# A nanobody at the strand edge of an AraC-type domain

The starting design is a nanobody that lays its CDR3 loop alongside a strand of its target, an AraC-type arabinose-binding/dimerisation domain-containing protein from Sphingobacterium.

Target sequence: MAIHTNQSTVYHKAIRSIYEHLQYGAEKPDIKVILETSATKEIRICMKNNQLMKTHKSPFPIVIHIVQGAIRLGIATEIYDMKSGDIIGLESNIPHDLTATEDTIIRLSISHSDTAKRVQEVVNTSE

Starting nanobody: EVQLVESGGGLVQPGGSLRLSCAASGFTDFSKLSIGWVRRAPGKGEELVARIYPGDGGTSYADSVKGRFTISADISKNTAYLQMNSLRVEDTAVYYCAKRKRITSSGSDSKTYWGQGTLVTVSS

Predicted structure:
């Protein structure tokens, strides 16, 4: 009986809040799947100031939404300084890294064919 | 008159080491930059191998060089360094220091600045 083992379809027509049960990891970012449909998975990432998600890429397009806080998003020779309210889409296989520049809440939208496990592995091997 | 000047390239045997330097001048505040090392080999695209934010020391590396290359910066000298250890033939490339372009939702950015490049040849 694990809270996070419920399948995506269980959240259909269920209101979820990105602010629900906020947790920040002391050493690494915290991630949680908050909502899932047949098309996307919506993942909350909580990052303390200075936490890093190392360079990685997704096999599918993603959307990164800064709900609260700020990050530096690095893509090749460019840096996107994103703050609360900012949103960016990345096509598949675009390498990128993220560094929080204050305590930050991110909503990451990934394809349903993608996995939260891939995101967790990036967190586990960052720093 | 913004400049990035690389040095330290050369010929080295596989397994050897080189240290590249990137001296920056003409920038208002070096500590607020993002400095990266980009390499290009003939017939290949560009690869960002390492980057650093000198002000907070945050670094990141491409998987192809992780564990072998170390990027660092000395703010007092406005200089970034790339220590390259355990070099392989596939590391042969022209290495460019770059100040990375910064973009915000308001559209304000500065442009990318490139050094002249320094050649690294790894050959037995």
């Amino acid at each position: 009986m694990a809270i996070h083992t419920n399948q995506s379809t269980v959240y259909h027509k269920a209101i979820r809040s990105i602010y629900e049960h906020l947790q920040y990891g002391a050493e690494k970012p915290d991630i949680k799947v908050i909502l899932e449909t047949s098309a996307t998975k919506e993942i909350r990432i909580c990052m303390k100031n200075n936490q890093l998600m190392k360079t990685h890429k997704s096999p599918f397009p993603i959307v990164i939404h800064i709900v609260q806080g700020a990050i530096r998003l690095g893509i090749a020779t460019e840096i996107y300084d994103m703050k609360s309210g900012d949103i960016i889409g990345l096509e598949s296989n675009i390498p990128h890294d993220l560094t929080a520049t204050e305590d930050t809440i991110i909503r990451l939208s990934i394809s349903h064919s993608d996995t939260a496990k891939r995101v967790q592995e990036v967190v586990n091997t960052s720093e | 008159e913004v400049q990035l000047v690389e040095s330290g390239g050369g010929l080295v045997q596989p397994g050897g080491s080189l240290r590249l330097s990137c001296a920056a001048s003409g920038f208002t505040d070096f500590s607020k930059l993002s400095i990266g090392w980009v390499r290009r080999a003939p017939g290949k695209g560009e690869e960002l191998v390492a980057r650093i934010y000198p002000g907070d020391g945050g670094t990141s590396y491409a998987d192809s060089v992780k564990g072998r290359f170390t990027i660092s910066a000395d703010i007092s000298k406005n200089t970034a360094y790339l220590q390259m250890n355990s070099l392989r033939v596939e590391d042969t490339a022209v290495y460019y220091c770059a100040k990375r372009k910064r973009i915000t939702s308001s559209g304000s950015d500065s442009k990318t600045y490139w050094g002249q490049g320094t050649l690294v040849t790894v050959s037995s």

Residues are numbered sequentially along each chain, not by an antibody scheme. The nanobody's Lys101 and Ile103 form backbone hydrogen bonds with target Thr77, Ile79 and Asp81, much as neighbouring strands do in a sheet. Its Ser34, Tyr53 and Arg100 gather around target Ile79, while Arg51 and Asp56 in CDR2 form salt bridges with target Asp97 and Arg72, respectively.

All structures and effects here are computed rather than measured, with each effect coming from a comparison of modelled interfaces. Every variant is built on and judged against the parent sequence, meaning the best design so far.

## CDR3 along the target strand

Lysine in place of the nanobody's Arg100 is predicted to impair binding. The arginine hydrogen-bonds to the backbone of target Ala76 and Glu78 and rests against Thr77 and Ile79. Lysine keeps the charge but has fewer hydrogen-bonding groups, which may matter in this parent. The variant cannot be placed reliably on the target, so its contacts are unknown.

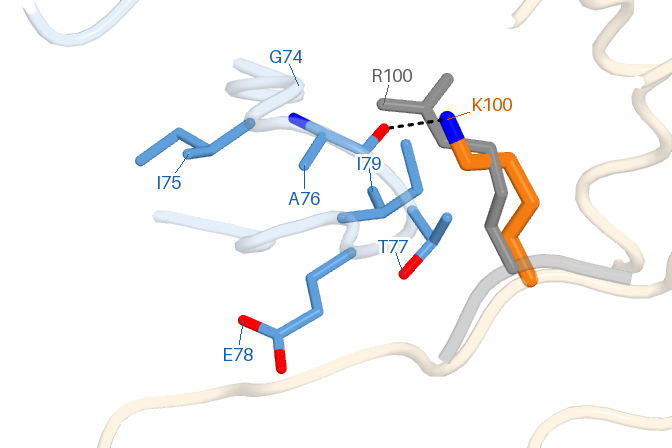
Lysine (orange) in place of Arg100 (gray), with target residues Gly74 to Ile79 in blue. In every panel, a dashed line is a polar contact in that particular model; the text counts only contacts that most of the models share.

With aspartate in place of Ile103 and methionine in place of Ser105, predicted binding is far weaker. In the parent, Ile103 lies against target Glu78 and Tyr80, and Ser105 hydrogen-bonds to target Lys83. The new arrangement is uncertain. A negative charge beside Glu78 and the loss of the serine hydroxyl are both plausible costs, but their shares cannot be separated.

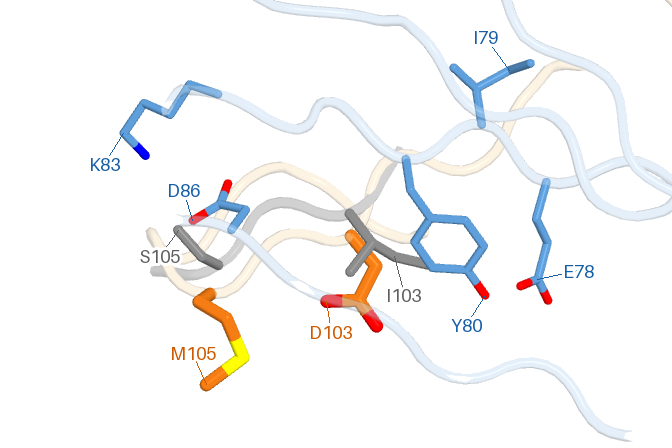
Aspartate in place of Ile103 and methionine in place of Ser105, near target Glu78, Tyr80, Lys83 and Asp86.

Histidine in place of Ile103, on its own, is expected to give a weaker binder. No dependable placement emerges for it. Isoleucine is hydrophobic and favors an extended backbone, so it probably suits both the contact with target Tyr80 and the strand pairing better than a polar ring does.

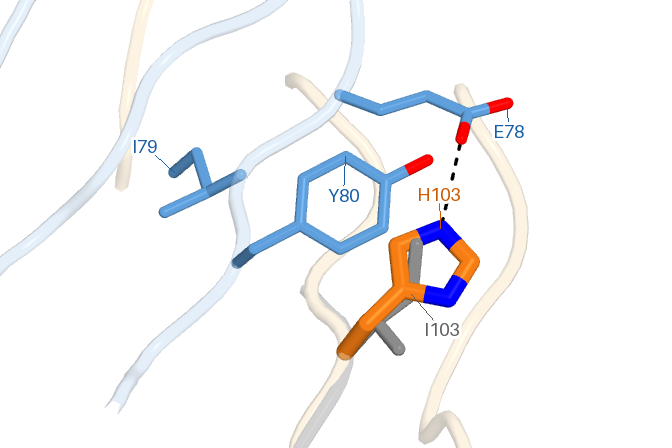
Histidine in place of Ile103, beside target Glu78, Ile79 and Tyr80.

Isoleucine in place of Thr104 is predicted to be very harmful. The threonine only grazes target Asp81, and the variant's position on the target is unresolved, so the contacts do not explain an effect this large.

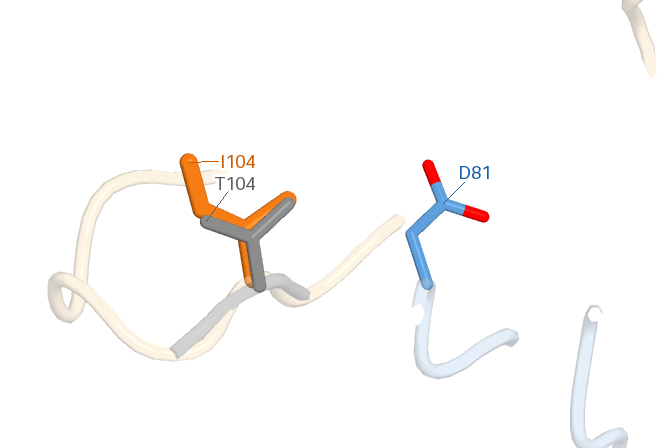
Isoleucine in place of Thr104, with target Asp81.

Putting glycine in place of Arg100 is predicted to impair binding severely. The modelled complex is too uncertain to read, but glycine has no side chain to cover target Thr77 and Ile79 or reach the nearby backbone. Its flexibility may also loosen CDR3 just ahead of the paired segment.

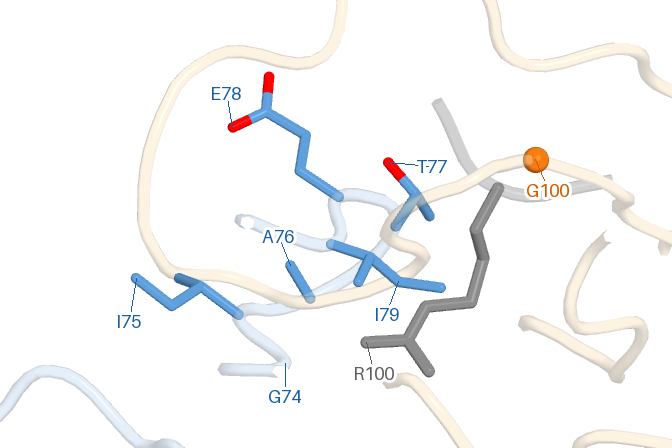
Glycine in place of Arg100, laid onto the parent's pose, with target Gly74 to Ile79.

Glutamate in place of Arg102 is predicted to be harmless, with no real gain either, so the parent sequence stays. The arginine forms a salt bridge with target Asp81 but sits near the positive target Arg72. Glutamate leans on target Ile79 and meets a like charge of its own in Asp81, while the nanobody's Arg51 gains a hydrogen bond to target Thr99. With opposite target charges so close together, either charge at 102 may be a compromise.

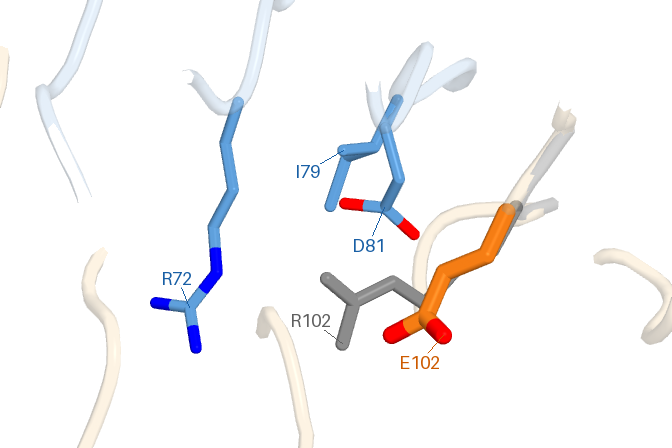
Glutamate in place of Arg102, among target Arg72, Ile79 and Asp81.

A variant with tryptophan in place of Lys101 is expected to be a much weaker binder. The lysine holds target Thr77 and Ile79 through its backbone, which tryptophan could in principle do too. No trustworthy complex is available to show what happens, though the bulky ring may disturb the loop shape needed for pairing.

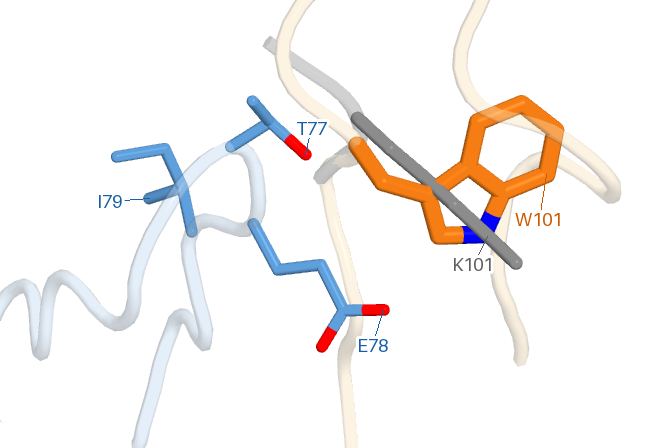
Tryptophan in place of Lys101, alongside target Thr77, Glu78 and Ile79.

Predicted binding is far weaker with valine in place of Thr104 and threonine in place of Ser105. The original residues brush target Asp81 and hydrogen-bond to target Lys83, respectively, and their replacements cannot be located with confidence. One change removes a hydroxyl and the other adds a methyl group, but this pair alone cannot show which matters.

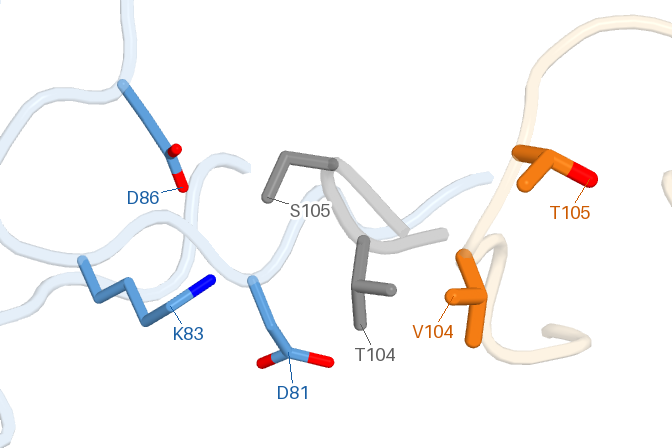
Valine in place of Thr104 and threonine in place of Ser105, laid onto the parent's pose, with target Asp81, Lys83 and Asp86.

## CDR1, CDR2 and the flank of CDR3

Alanine in place of Ser34, together with isoleucine in place of Gly58, is predicted to improve binding. In CDR1, alanine keeps the contact with target Ile79 and may be a better match for that nonpolar side chain. In CDR2, isoleucine lightly reaches target Asn50, Arg72 and Thr99, where glycine had no consistent partner.

Elsewhere, the nanobody's Lys66 is no longer close to the like-charged target Lys54, and Lys101 loses its backbone bond to target Thr77. Neither change can take the credit alone, and both enter the parent sequence.

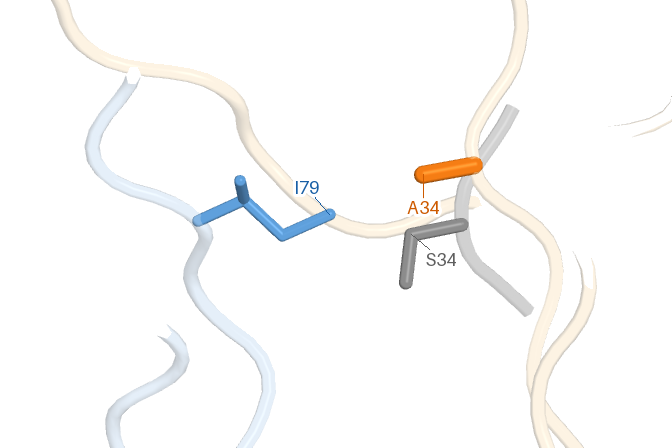
Alanine in place of Ser34, next to target Ile79.

On this new parent, threonine in place of Ser105 leaves predicted binding about the same and is not kept. The serine here hydrogen-bonds to target Asp86, whereas threonine makes only glancing contact with target Lys83 and Asp86. That particular bond therefore seems to add little.

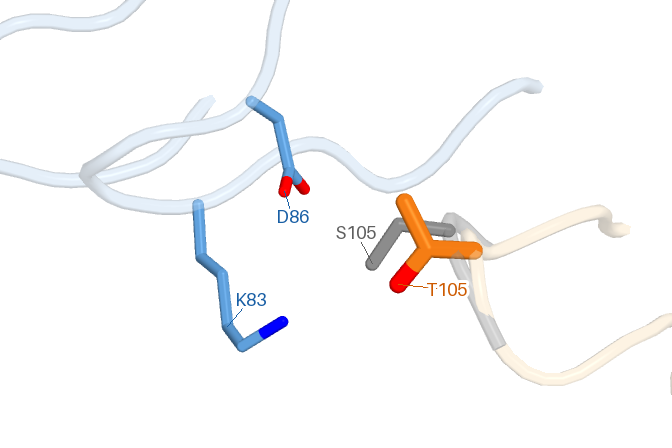
Threonine in place of Ser105, near target Lys83 and Asp86.

Valine in place of Thr104, now alone, is predicted to impair binding greatly. This suggests it was also the costly half of the earlier pair. Threonine's faint contact with target Asp81 offers no explanation, and the variant has no reliable placement. Since valine and isoleucine both keep threonine's branching but lack its hydroxyl, that group may help shape CDR3.

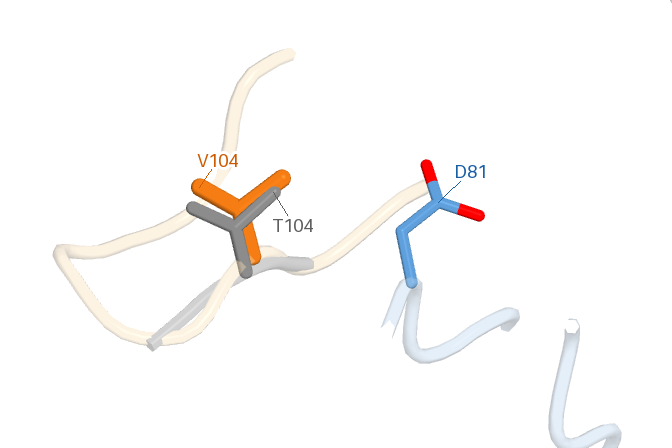
Valine in place of Thr104, with target Asp81.

Combining isoleucine in place of Ala34 with lysine in place of Arg51 is expected to give a far weaker binder. In the parent, Ala34 touches target Ile79 and Arg51 forms the salt bridge to target Asp97. Isoleucine might crowd the first site, and lysine might fit the second less well, but the variant's geometry is uncertain and the two effects remain entangled.

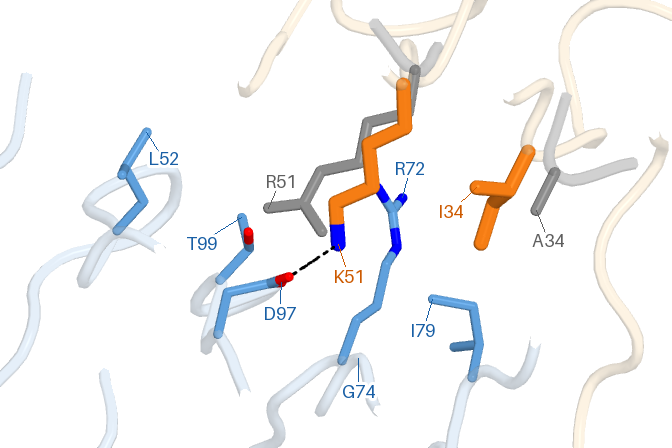
Isoleucine in place of Ala34 and lysine in place of Arg51, with target residues including Ile79, Asp97 and Thr99.

## Around target Ala76, Thr77 and Ile79

Lysine in place of Arg100, this time alongside Ala34 and Ile58, is predicted to be helpful and joins the parent sequence. Lysine preserves the arginine's hydrogen bond to the backbone of target Ala76 and its contacts with Thr77 and Ile79. The nanobody's Lys101 also regains its backbone bond to target Thr77, and Thr112 adds a hydrogen bond to that residue's backbone.

The same change is predicted to be harmful in the starting design. One possible reason is that arginine there also bonds to the backbone of target Glu78, whereas here it no longer has that bond to lose.

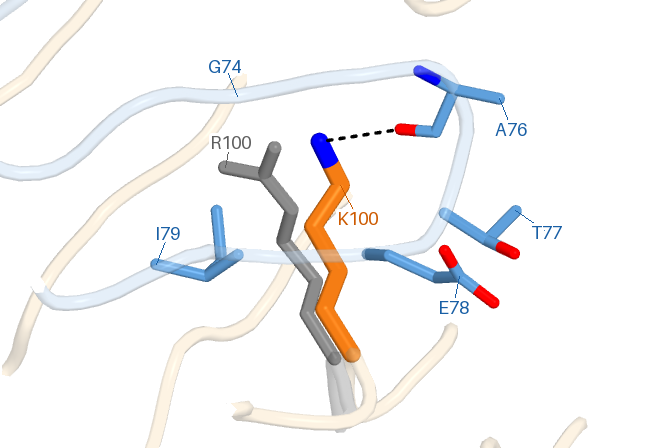
Lysine in place of Arg100, with target Gly74 and Ala76 to Ile79.

With tyrosine in place of Arg102, predicted binding is weaker. The ring lies against target Ile79 and Asp81 and removes the like-charge encounter with target Arg72, but gives up the Asp81 salt bridge. The nanobody's Ala34 gains contact with target Ile79, while Thr112 loses its bond to target Thr77. Given that glutamate is tolerated in the starting design, this mixed-charge patch may prefer a flexible, charged partner to an aromatic one.

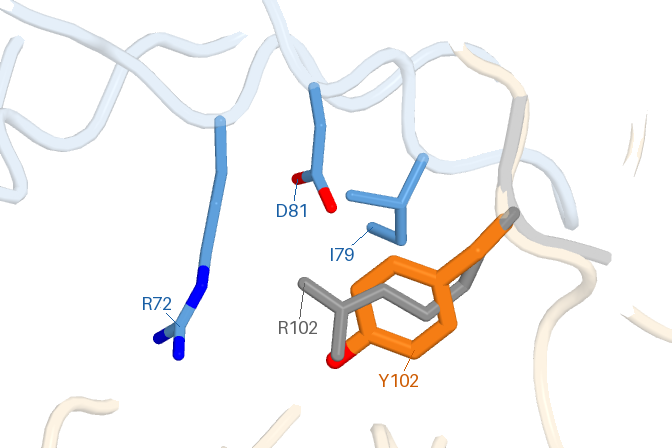
Tyrosine in place of Arg102, among target Arg72, Ile79 and Asp81.

Histidine in place of Lys100 is predicted to improve binding greatly and is carried forward. Histidine still sits against target Thr77 and Ile79 but drops the hydrogen bond to the backbone of target Ala76, which the nanobody's Arg51 now supplies. A compact ring may fit this junction of loop and strand well while leaving room for Arg51 to approach.

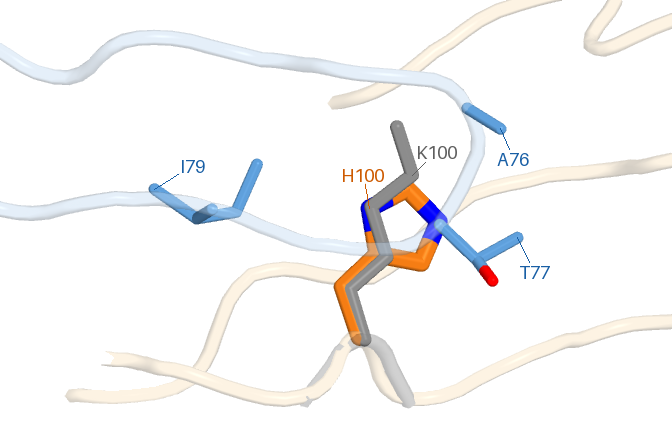
Histidine in place of Lys100, beside target Ala76, Thr77 and Ile79.

Asparagine in place of Arg51 is expected to make a weaker binder. The arginine bonds to the backbone of target Ala76, touches Ile79 and pairs with Asp97, whereas asparagine makes no lasting contact, probably because it is short and uncharged. The nanobody's Tyr53 also loses touch with target Ile79. A new hydrogen bond from His100 to the backbone of target Thr77 apparently does not compensate.

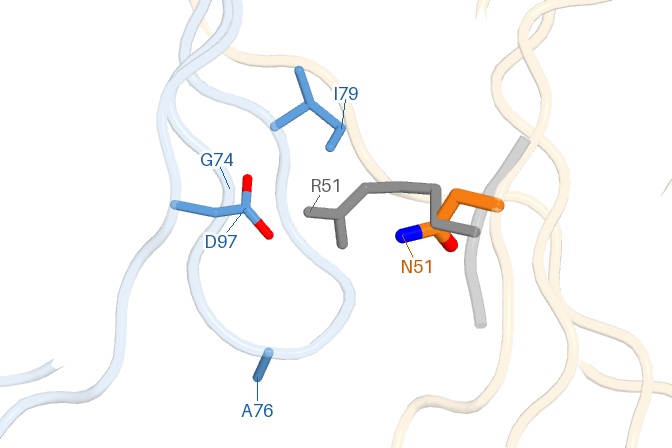
Asparagine in place of Arg51, with target Gly74, Ala76, Ile79 and Asp97.

## The interface as a whole

The best design of the series differs from the start by Ala34, Ile58 and His100. It is expected to be a much stronger binder, and its interface is modelled with confidence.

Final nanobody: EVQLVESGGGLVQPGGSLRLSCAASGFTDFSKLAIGWVRRAPGKGEELVARIYPGDGITSYADSVKGRFTISADISKNTAYLQMNSLRVEDTAVYYCAKHKRITSSGSDSKTYWGQGTLVTVSS

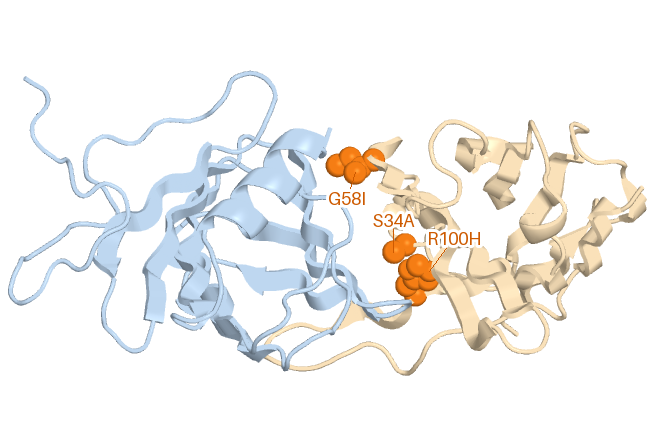
The final complex, with the target in pale blue, the nanobody in pale orange and the side chains that differ from the start as orange spheres.

The predictions favor a binder that pairs its CDR3 backbone with target Thr77, Ile79 and Asp81 and surrounds Ile79 with side chains, here Ala34, Arg51, Tyr53, His100 and Arg102. The framework adds support: Leu48 meets target Ala76, Trp114 meets target Thr77, and Asp63 and Lys66 form salt bridges with target Lys54 and Glu127, respectively.

Among the CDR3 residues tried, the predictions prefer histidine at 100, lysine at 101, hydrophobic isoleucine at 103 and hydroxyl-bearing threonine at 104. Outside that loop, they favor a long, positive arginine at 51 to reach target Asp97, and small alanine at 34 together with isoleucine at 58. There is some latitude for either charge at 102 and for serine or threonine at 105.

They argue against glycine at 100, bulky aromatics at 101 or 102, a polar residue at 103, a purely hydrophobic one at 104 and a short, neutral one at 51.